Nanobody design against a Macrococcus single-stranded DNA-binding protein

The target was the single-stranded DNA-binding protein from Macrococcus, possibly just one domain of it: MINMLSGLYVEGFVNNEPQISKTENNVPKTIIYLTCRIDVKQKESDDNYSVSKKYVTLPFRVFGSTASFFFENIVKGQRILVEYKIESYREENKGFPIPSLVCTSIRTLETTEVAKDRLLKQRLEREERQKEENESVVENEEKEGKKQSYDISDEELPFD

The starting nanobody, numbered sequentially along its chain, was: EVQLVESGGGVVQPGGSLRLSCAASGSIFSDNLMAWYRQAPGKQRELVALIDSDGFSDSADSVKGRFTISRVNAKDTVYLQMNSLRPEDTALYYCYMLQFYDYDSKEYWGQGTLVTVSS

Computed backbone of the complex, before any changes:
């Protein structure tokens, strides 16, 4: 057996409010939306590469005691390490199977206290920016929604 | 700001079908999750089904095989096709959206649409 579809690891920040439900067999169940930073290499020349930051939010299905642990002990915004496996399943009304990420274990990488403090600070800063924009805006409501990701917002790296 | 408007609720007999829709308007980000929740009298609100902008979806075990969630990203609209309806599906159905901002997210709720399954 040479396929490694289990024992995979990723770290990130919890980006949904922890919730919990049960399967029909009374097994605890939840979903984690985990926001992960990945570095993307871009070739600049034959021997040179640059690295840019990119964020991706991934859904993980969680079952059993791991789901209960998540709900009882983890808060939104918290940095965690997720061990996972990849499964394939077929949804109704889909013509092809899609991959599913299943979290098999969780390790906290910081205390809940640190995570709550950081999230609060981020929200207060965002609210202050919104207030300043509303007070200083005269008539330019037509901001073009530019989808030029990754560029110059590095000054607001709240997790590093 | 985001507003969610549900439609499609009504009264239907057991075994019947309904299709709920929810249109989102306002400042909508491309990376988001939409869902349907329901709350029956005397019960806690529960997740029925969710679908994100990348096509990941999931549904409560009690409705699997009977309810199908789908979305049209270009219209910011989510649907819930409800088949083989049972009296226990009677509830107020709420549209939900979670928008992802890098390290945070914000949730929005609709006002709800009533589904009654009566014999």

All structures and changes in binding described here were computed from predicted interfaces rather than measured.

The first design made the swap L33I in CDR1 and was expected to reduce affinity sharply against the starting nanobody, which served as the reference. The binder's Leu33 had rested against the target's Tyr33, whereas the variant could not be placed reliably. Isoleucine is just as hydrophobic but branches closer to the backbone, so shape probably mattered here.

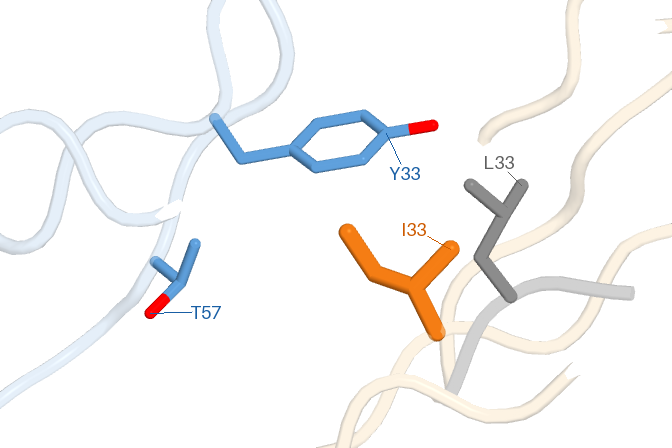
L33I near the target's Tyr33 and Thr57, with the old side chain gray, the new one orange and target residues blue. Here and below, any dashes link polar atoms that lie close in one sampled model; a bond that most other predictions lack is treated as absent in the text.

Combining D31K, S59E and S105P gave a design far inferior to the reference by the score. In the binder, Asp31 had only grazed the target's Thr57, and the backbone of Ser59 had hydrogen bonded to the target's Lys29. Ser105 in CDR3 had bonded to the target's Asn15 and Lys76. Proline lacks both a hydroxyl and a backbone NH, making it a plausible culprit, but no dependable complex emerged and the swaps could not be separated.

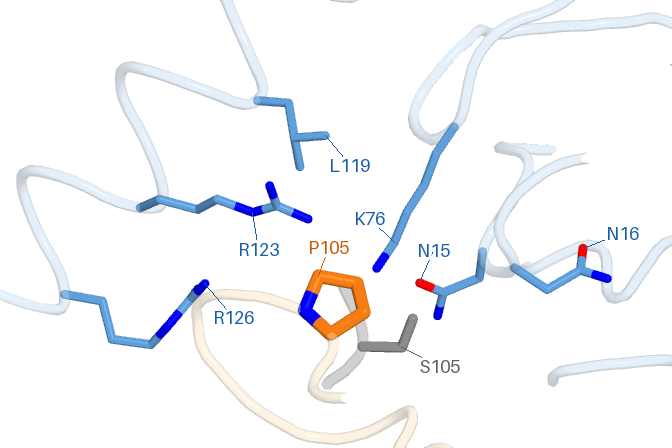
S105P on the earlier pose, near the target's Asn15, Asn16 and Lys76.

With L33I, D58T and D102A together, the nanobody was much less likely to bind, by the model. Asp58 in CDR2 had formed salt bridges with the target's Lys29 and Arg61, which neutral threonine cannot replace. Asp102 in CDR3 had lain against the target's Tyr55. The new binding mode was uncertain, and since L33I was costly alone, this said little about the other two swaps.

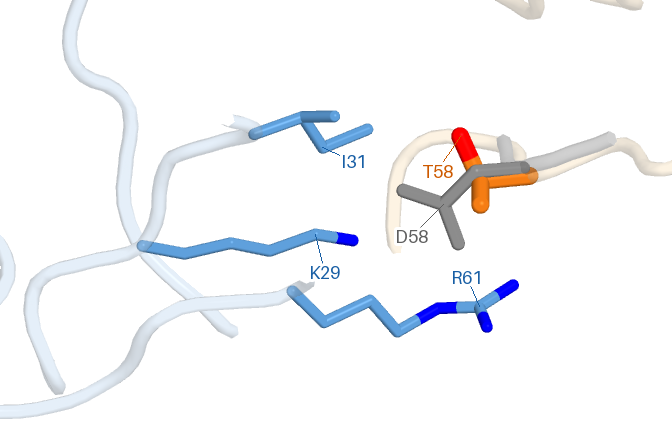
D58T on the earlier pose, near the target's Lys29, Ile31 and Arg61.

The swaps F56I, S57T and E107S were computed to be strongly unfavorable. Phe56 in CDR2 had nestled against the target's Ile31, Pro59 and Arg61, while the backbone of the binder's Ser57 bonded to that arginine. The binder's Glu107 had no lasting contact. Losing a broad aromatic face may have hurt, although the unresolved complex left the cause open.

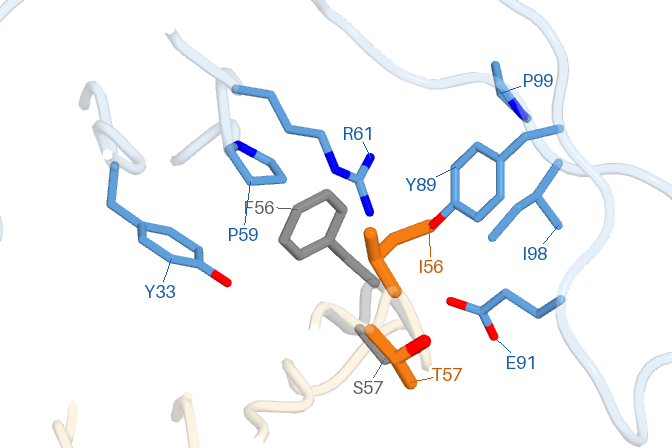
F56I and S57T on the earlier pose, near the target's Pro59, Arg61 and Tyr89.

After the single swap S105A, the modelled interaction got much weaker. The binder's Ser105 had used both backbone and side chain to bond with the target's Asn15 and Lys76. Alanine removes only the hydroxyl, yet the variant found no convincing position on the target. That small polar group therefore seemed important in anchoring CDR3.

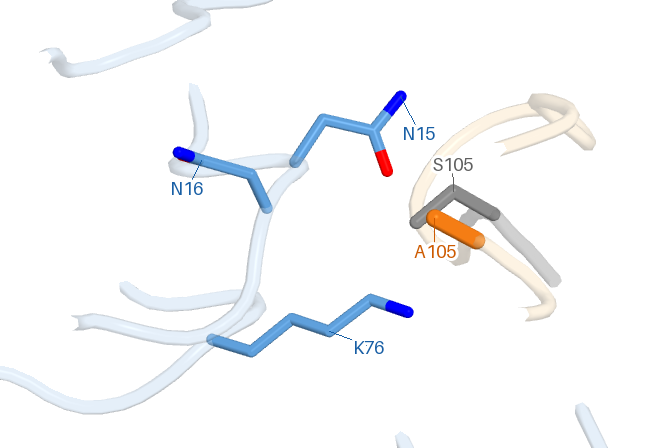
S105A on the earlier pose, near the target's Asn15, Asn16 and Lys76.

Next door, D104Q was expected to reduce affinity greatly. The binder's Asp104 had made salt bridges with the target's Lys76, Arg123 and Arg126, touched its Leu119 and bonded to its Asn15 through the backbone. No trustworthy arrangement was found with glutamine. Being longer and uncharged, it presumably could not satisfy this cluster of positive charges.

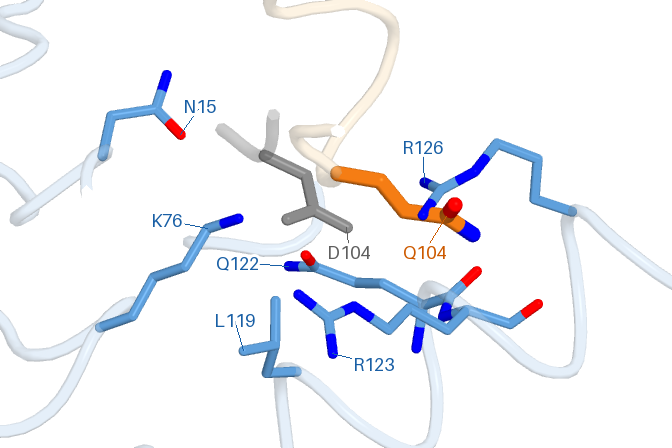
D104Q on the earlier pose, near the target's Lys76, Arg123 and Arg126.

G55E, in CDR2, proved far inferior by the score. The binder's Gly55 had no persistent contact with the target, and the variant's placement was unclear, so contacts did not explain the result. Glycine can adopt backbone angles that other residues resist, and the loop may have needed that freedom.

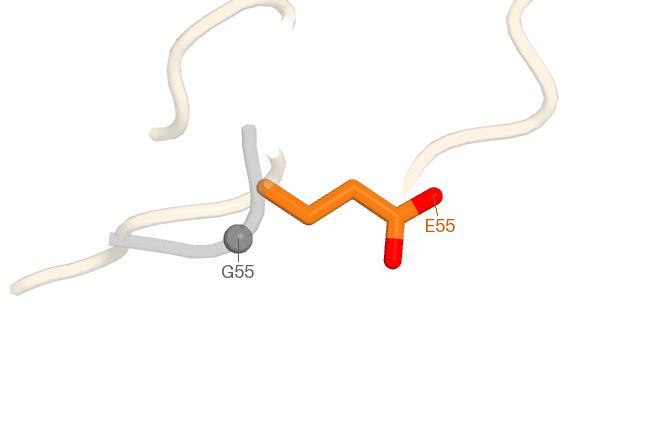
G55E, with no target residue close enough to be drawn.

A design carrying L33P, D52R and G55T was computed to be highly unfavorable. The binder's Leu33 and Asp52 had both met the target's Tyr33, the aspartate through a hydrogen bond. Proline restricts the backbone, arginine reverses the charge and adds bulk, and threonine stiffens a former glycine position. Any of these could have explained why the model settled on no clear complex.

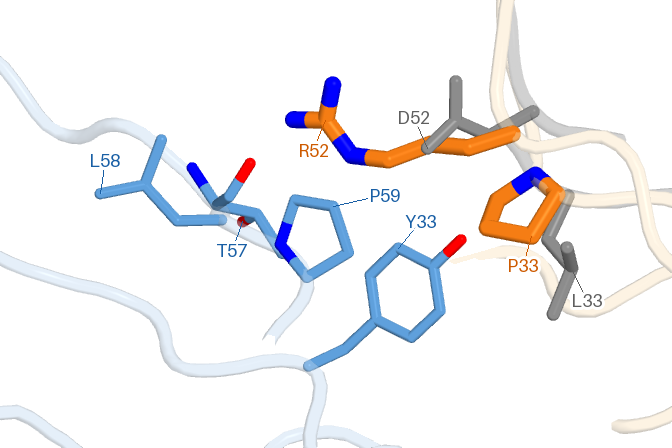
D52R and L33P on the earlier pose, near the target's Tyr33, Thr57 and Pro59.

L50F, G55A and D104N together made binding far less likely, by the model. Leu50 in CDR2 had only brushed the target's Ile31 and Tyr33. Asparagine at binder position 104 kept the size of aspartate but lost the charge needed for its salt bridges. This agreed with the glutamine result, though the docking was unreliable and the added ring or lost glycine could also have been responsible.

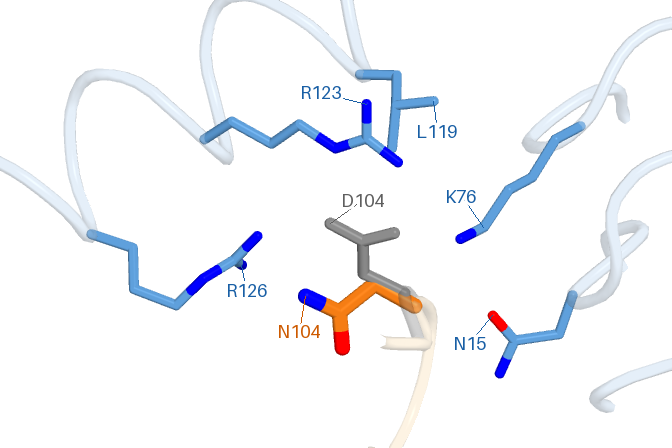
D104N on the earlier pose, near the target's Lys76, Arg123 and Arg126.

The swap D102F was expected to enhance affinity, and this design became the reference. Like the aspartate before it, the binder's Phe102 lay against the target's Tyr55 and made backbone hydrogen bonds to its Asn15 and Thr35. It also reached the target's Asp154. The nanobody shifted as well, so that its Gly55 backbone bonded to the target's Lys94 and its framework Thr68 touched the target's Asn93. Removing a negative charge near the acidic tail of the target may have helped, as may the larger contact surface of the ring.

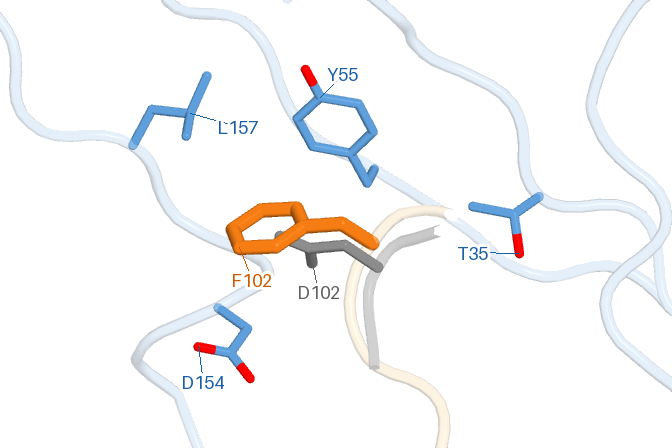
D102F near the target's Thr35, Tyr55 and Asp154.

Adding I28W, F29H and D52S made the modelled interaction much weaker than in the new reference. Neither Ile28 nor Phe29 of CDR1 had held a regular contact, while the binder's Asp52 had bonded to the target's Tyr33. The variant's position was too uncertain to interpret. Losing that bond or reshaping CDR1 were both possible causes.

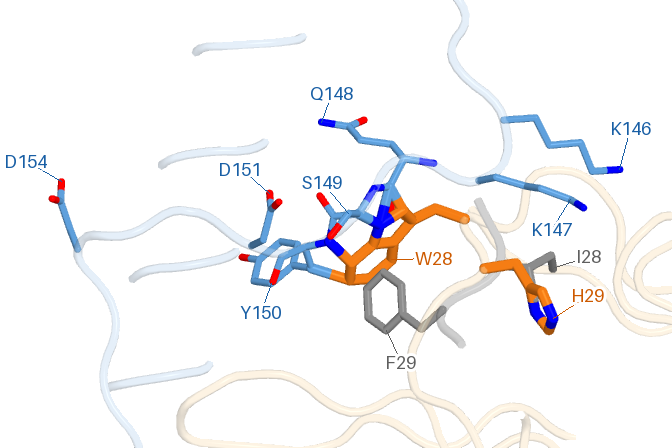
F29H and I28W near the target's stretch from Lys146 to Asp151, and its Asp154.

The combination D31Y, S57Y and F102N was superior by the score, and all three swaps passed into the next reference. The binder's Tyr31 sat against the target's Thr57, which aspartate had only skimmed. Tyr57 in CDR2 kept the backbone bond to the target's Arg61 and spread across its Tyr89, Glu91, Lys94 and Ile98. Where serine had bonded to that glutamate, tyrosine bonded to its backbone. The binder's Asn102 still touched the target's Tyr55 and Asp154 but lacked the earlier backbone bonds.

Elsewhere, the binder's Asp58 gained a hydrogen bond to the target's Tyr89, though it came close to the like-charged Glu91, and the binder's Ser59 backbone bonded to that glutamate. The binder's Asp52 lost its grip on the target's Tyr33, and its Gly55 released the target's Lys94. The broader CDR2 contact was a plausible source of the gain, but no single swap could be credited.

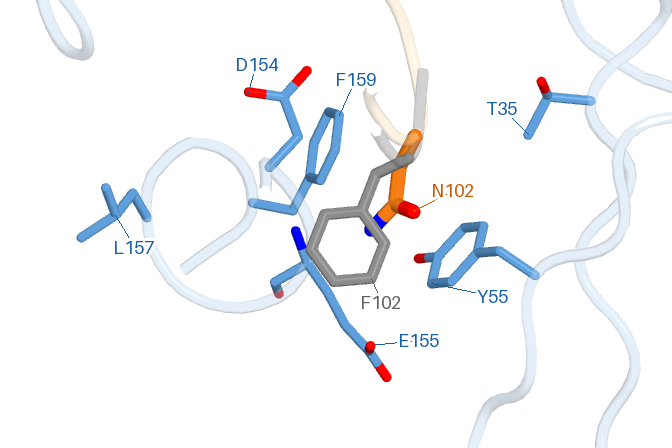
F102N near the target's Thr35, Tyr55, Asp154 and Glu155.

N102D restored the starting residue at that position and was computed to be very unfavorable. The binder's Asn102 had contacted the target's Tyr55 and Asp154, whereas aspartate kept only a glancing touch with the tyrosine. The binder's Tyr101 lost the target's Asn15 and Arg126, and its Tyr103 lost the target's Phe13, although its Ser105 gained a bond to Asn15. Since asparagine and aspartate are nearly the same size, repulsion from the target's Asp154 was a likely explanation. It also fitted the earlier gain with uncharged phenylalanine.

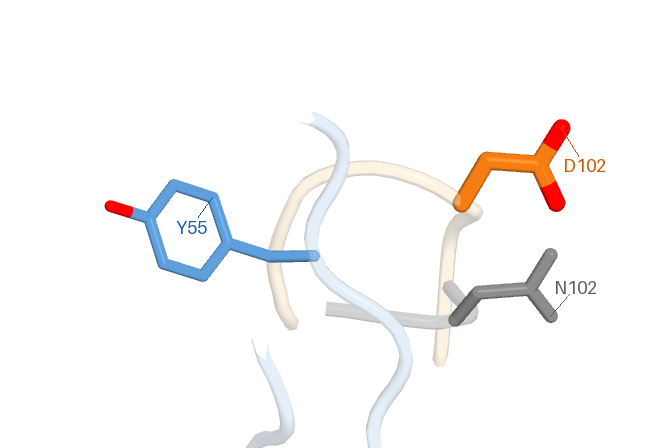
N102D near the target's Tyr55, with the old binder laid onto the new pose.

With L50M, D52G and Y101L, affinity was expected to drop steeply. In the reference, the binder's Leu50 leaned on the target's Ile31, and its Asp52 made only faint contacts. Tyr101 in CDR3 lay against the target's Arg126 and Ile152, with a backbone bond to its Asn15. Leucine cannot stack against arginine as a ring can, but without a credible complex the loss could not be assigned to one swap.

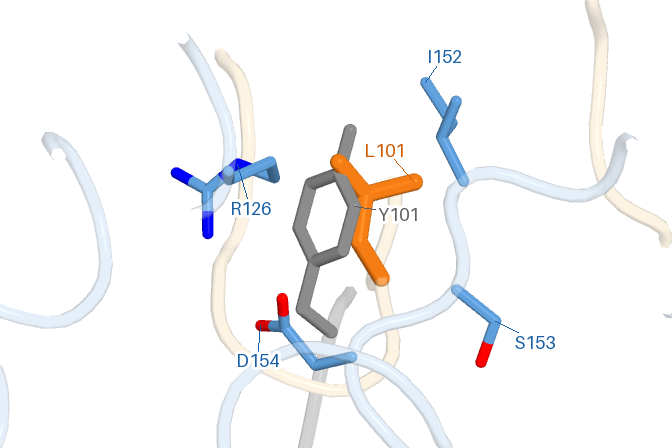
Y101L on the earlier pose, near the target's Arg126, Ile152 and Asp154.

Y57D alone left the nanobody much less likely to bind, by the model. The binder's Tyr57 had covered the target's Tyr89, Glu91, Lys94 and Ile98, while the aspartate variant had no well-defined placement. The swap removed a wide ring and probably put a negative charge beside that glutamate. Serine had been accommodated here earlier, so the charge may have mattered as well as the size.

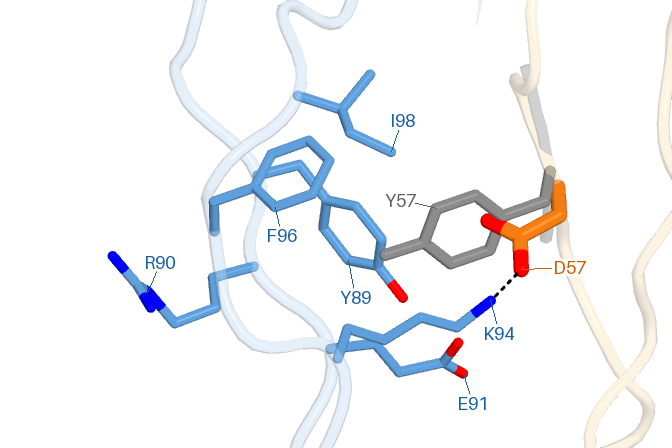
Y57D near the target's Tyr89, Glu91, Lys94 and Ile98.

The set Y31T, D52N and Y103E was markedly inferior by the score. Besides changing the binder's lightly engaged Asp52, it removed two rings. The binder's Tyr31 had touched the target's Thr57, and its Tyr103 had fitted against the target's Phe13, Tyr55 and Gln122, hydrogen bonding to the tyrosine. Glutamate would seem a poor match for that aromatic patch, but the complex was ambiguous and no swap was isolated.

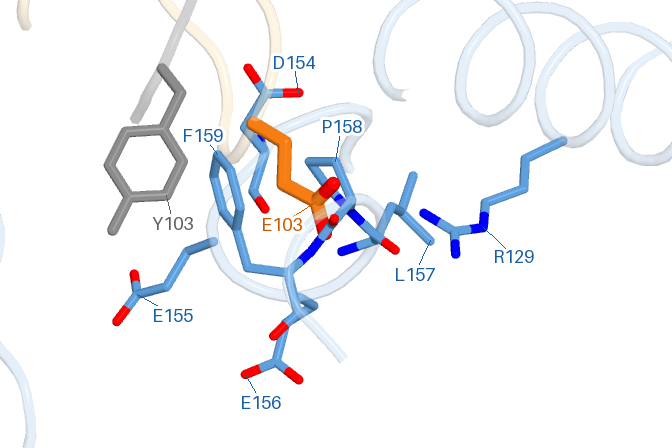
Y103E on the earlier pose, near the target's Arg129 and its stretch from Asp154 to Phe159.

Under L50F, F100W and S105P, the modelled interaction weakened drastically. The binder's Leu50 had met the target's Ile31, and Phe100 in CDR3 had sat among the target's Asn15, Tyr33 and Thr57. Larger rings may have crowded these sites, though the model offered no firm structure to check. Proline also removed the binder's Ser105 hydroxyl, whose loss had already been costly alone.

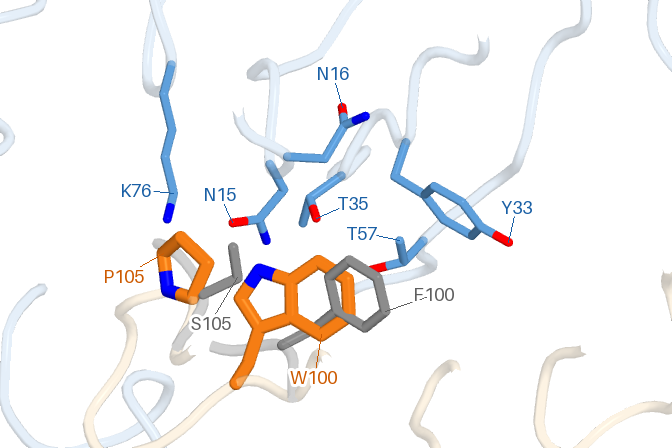
F100W and S105P on the earlier pose, near the target's Asn15, Tyr33, Thr57 and Lys76.

F100T was computed to be strongly unfavorable. The ring of the binder's Phe100 had spanned the target's Asn15, Tyr33 and Thr57, and the variant could not be docked with any certainty. Small, polar threonine probably left that space unfilled.

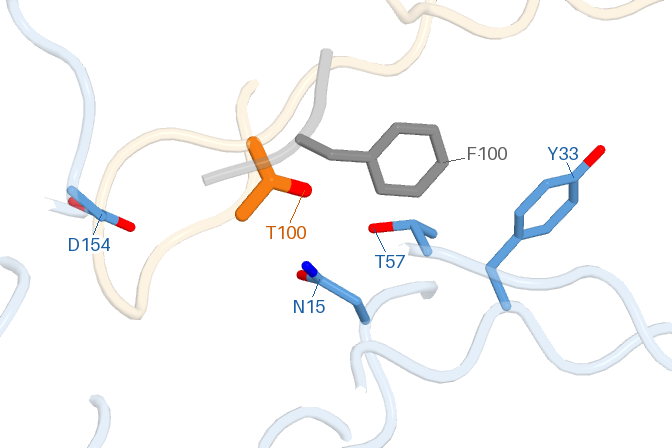
F100T on the earlier pose, near the target's Asn15, Tyr33 and Thr57.

The best design overall carried D31Y, S57Y and D102N relative to the start. It was far superior to the starting nanobody by the score, with moderate confidence in its predicted interface. Its sequence was: EVQLVESGGGVVQPGGSLRLSCAASGSIFSYNLMAWYRQAPGKQRELVALIDSDGFYDSADSVKGRFTISRVNAKDTVYLQMNSLRPEDTALYYCYMLQFYNYDSKEYWGQGTLVTVSS

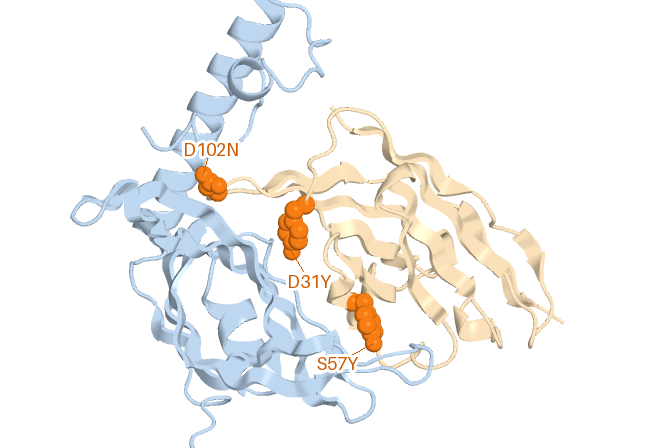
The whole final complex, with the target pale blue, the binder pale orange and side chains that differ from the start as orange spheres.

For this target, the predictions favored a CDR3 anchored along the target's Asn15. The binder's position 104 called for aspartate facing the target's Lys76, Arg123 and Arg126, position 105 for the serine hydroxyl, and position 100 for phenylalanine. Position 102, beside the target's Asp154, did better with uncharged asparagine or phenylalanine. Outside CDR3, the model preferred leucine at binder position 33, glycine at 55 and tyrosine at 57. The binder's Tyr31, Phe56, Tyr101 and Tyr103 supplied further aromatic contacts, and its Asp58 paired with the target's Lys29 and Arg61, but these were only changed alongside other swaps. The predictions argued against acidic side chains at binder positions 55, 57 and 102, neutralizing position 104, shrinking position 100 and removing the hydroxyl at 105.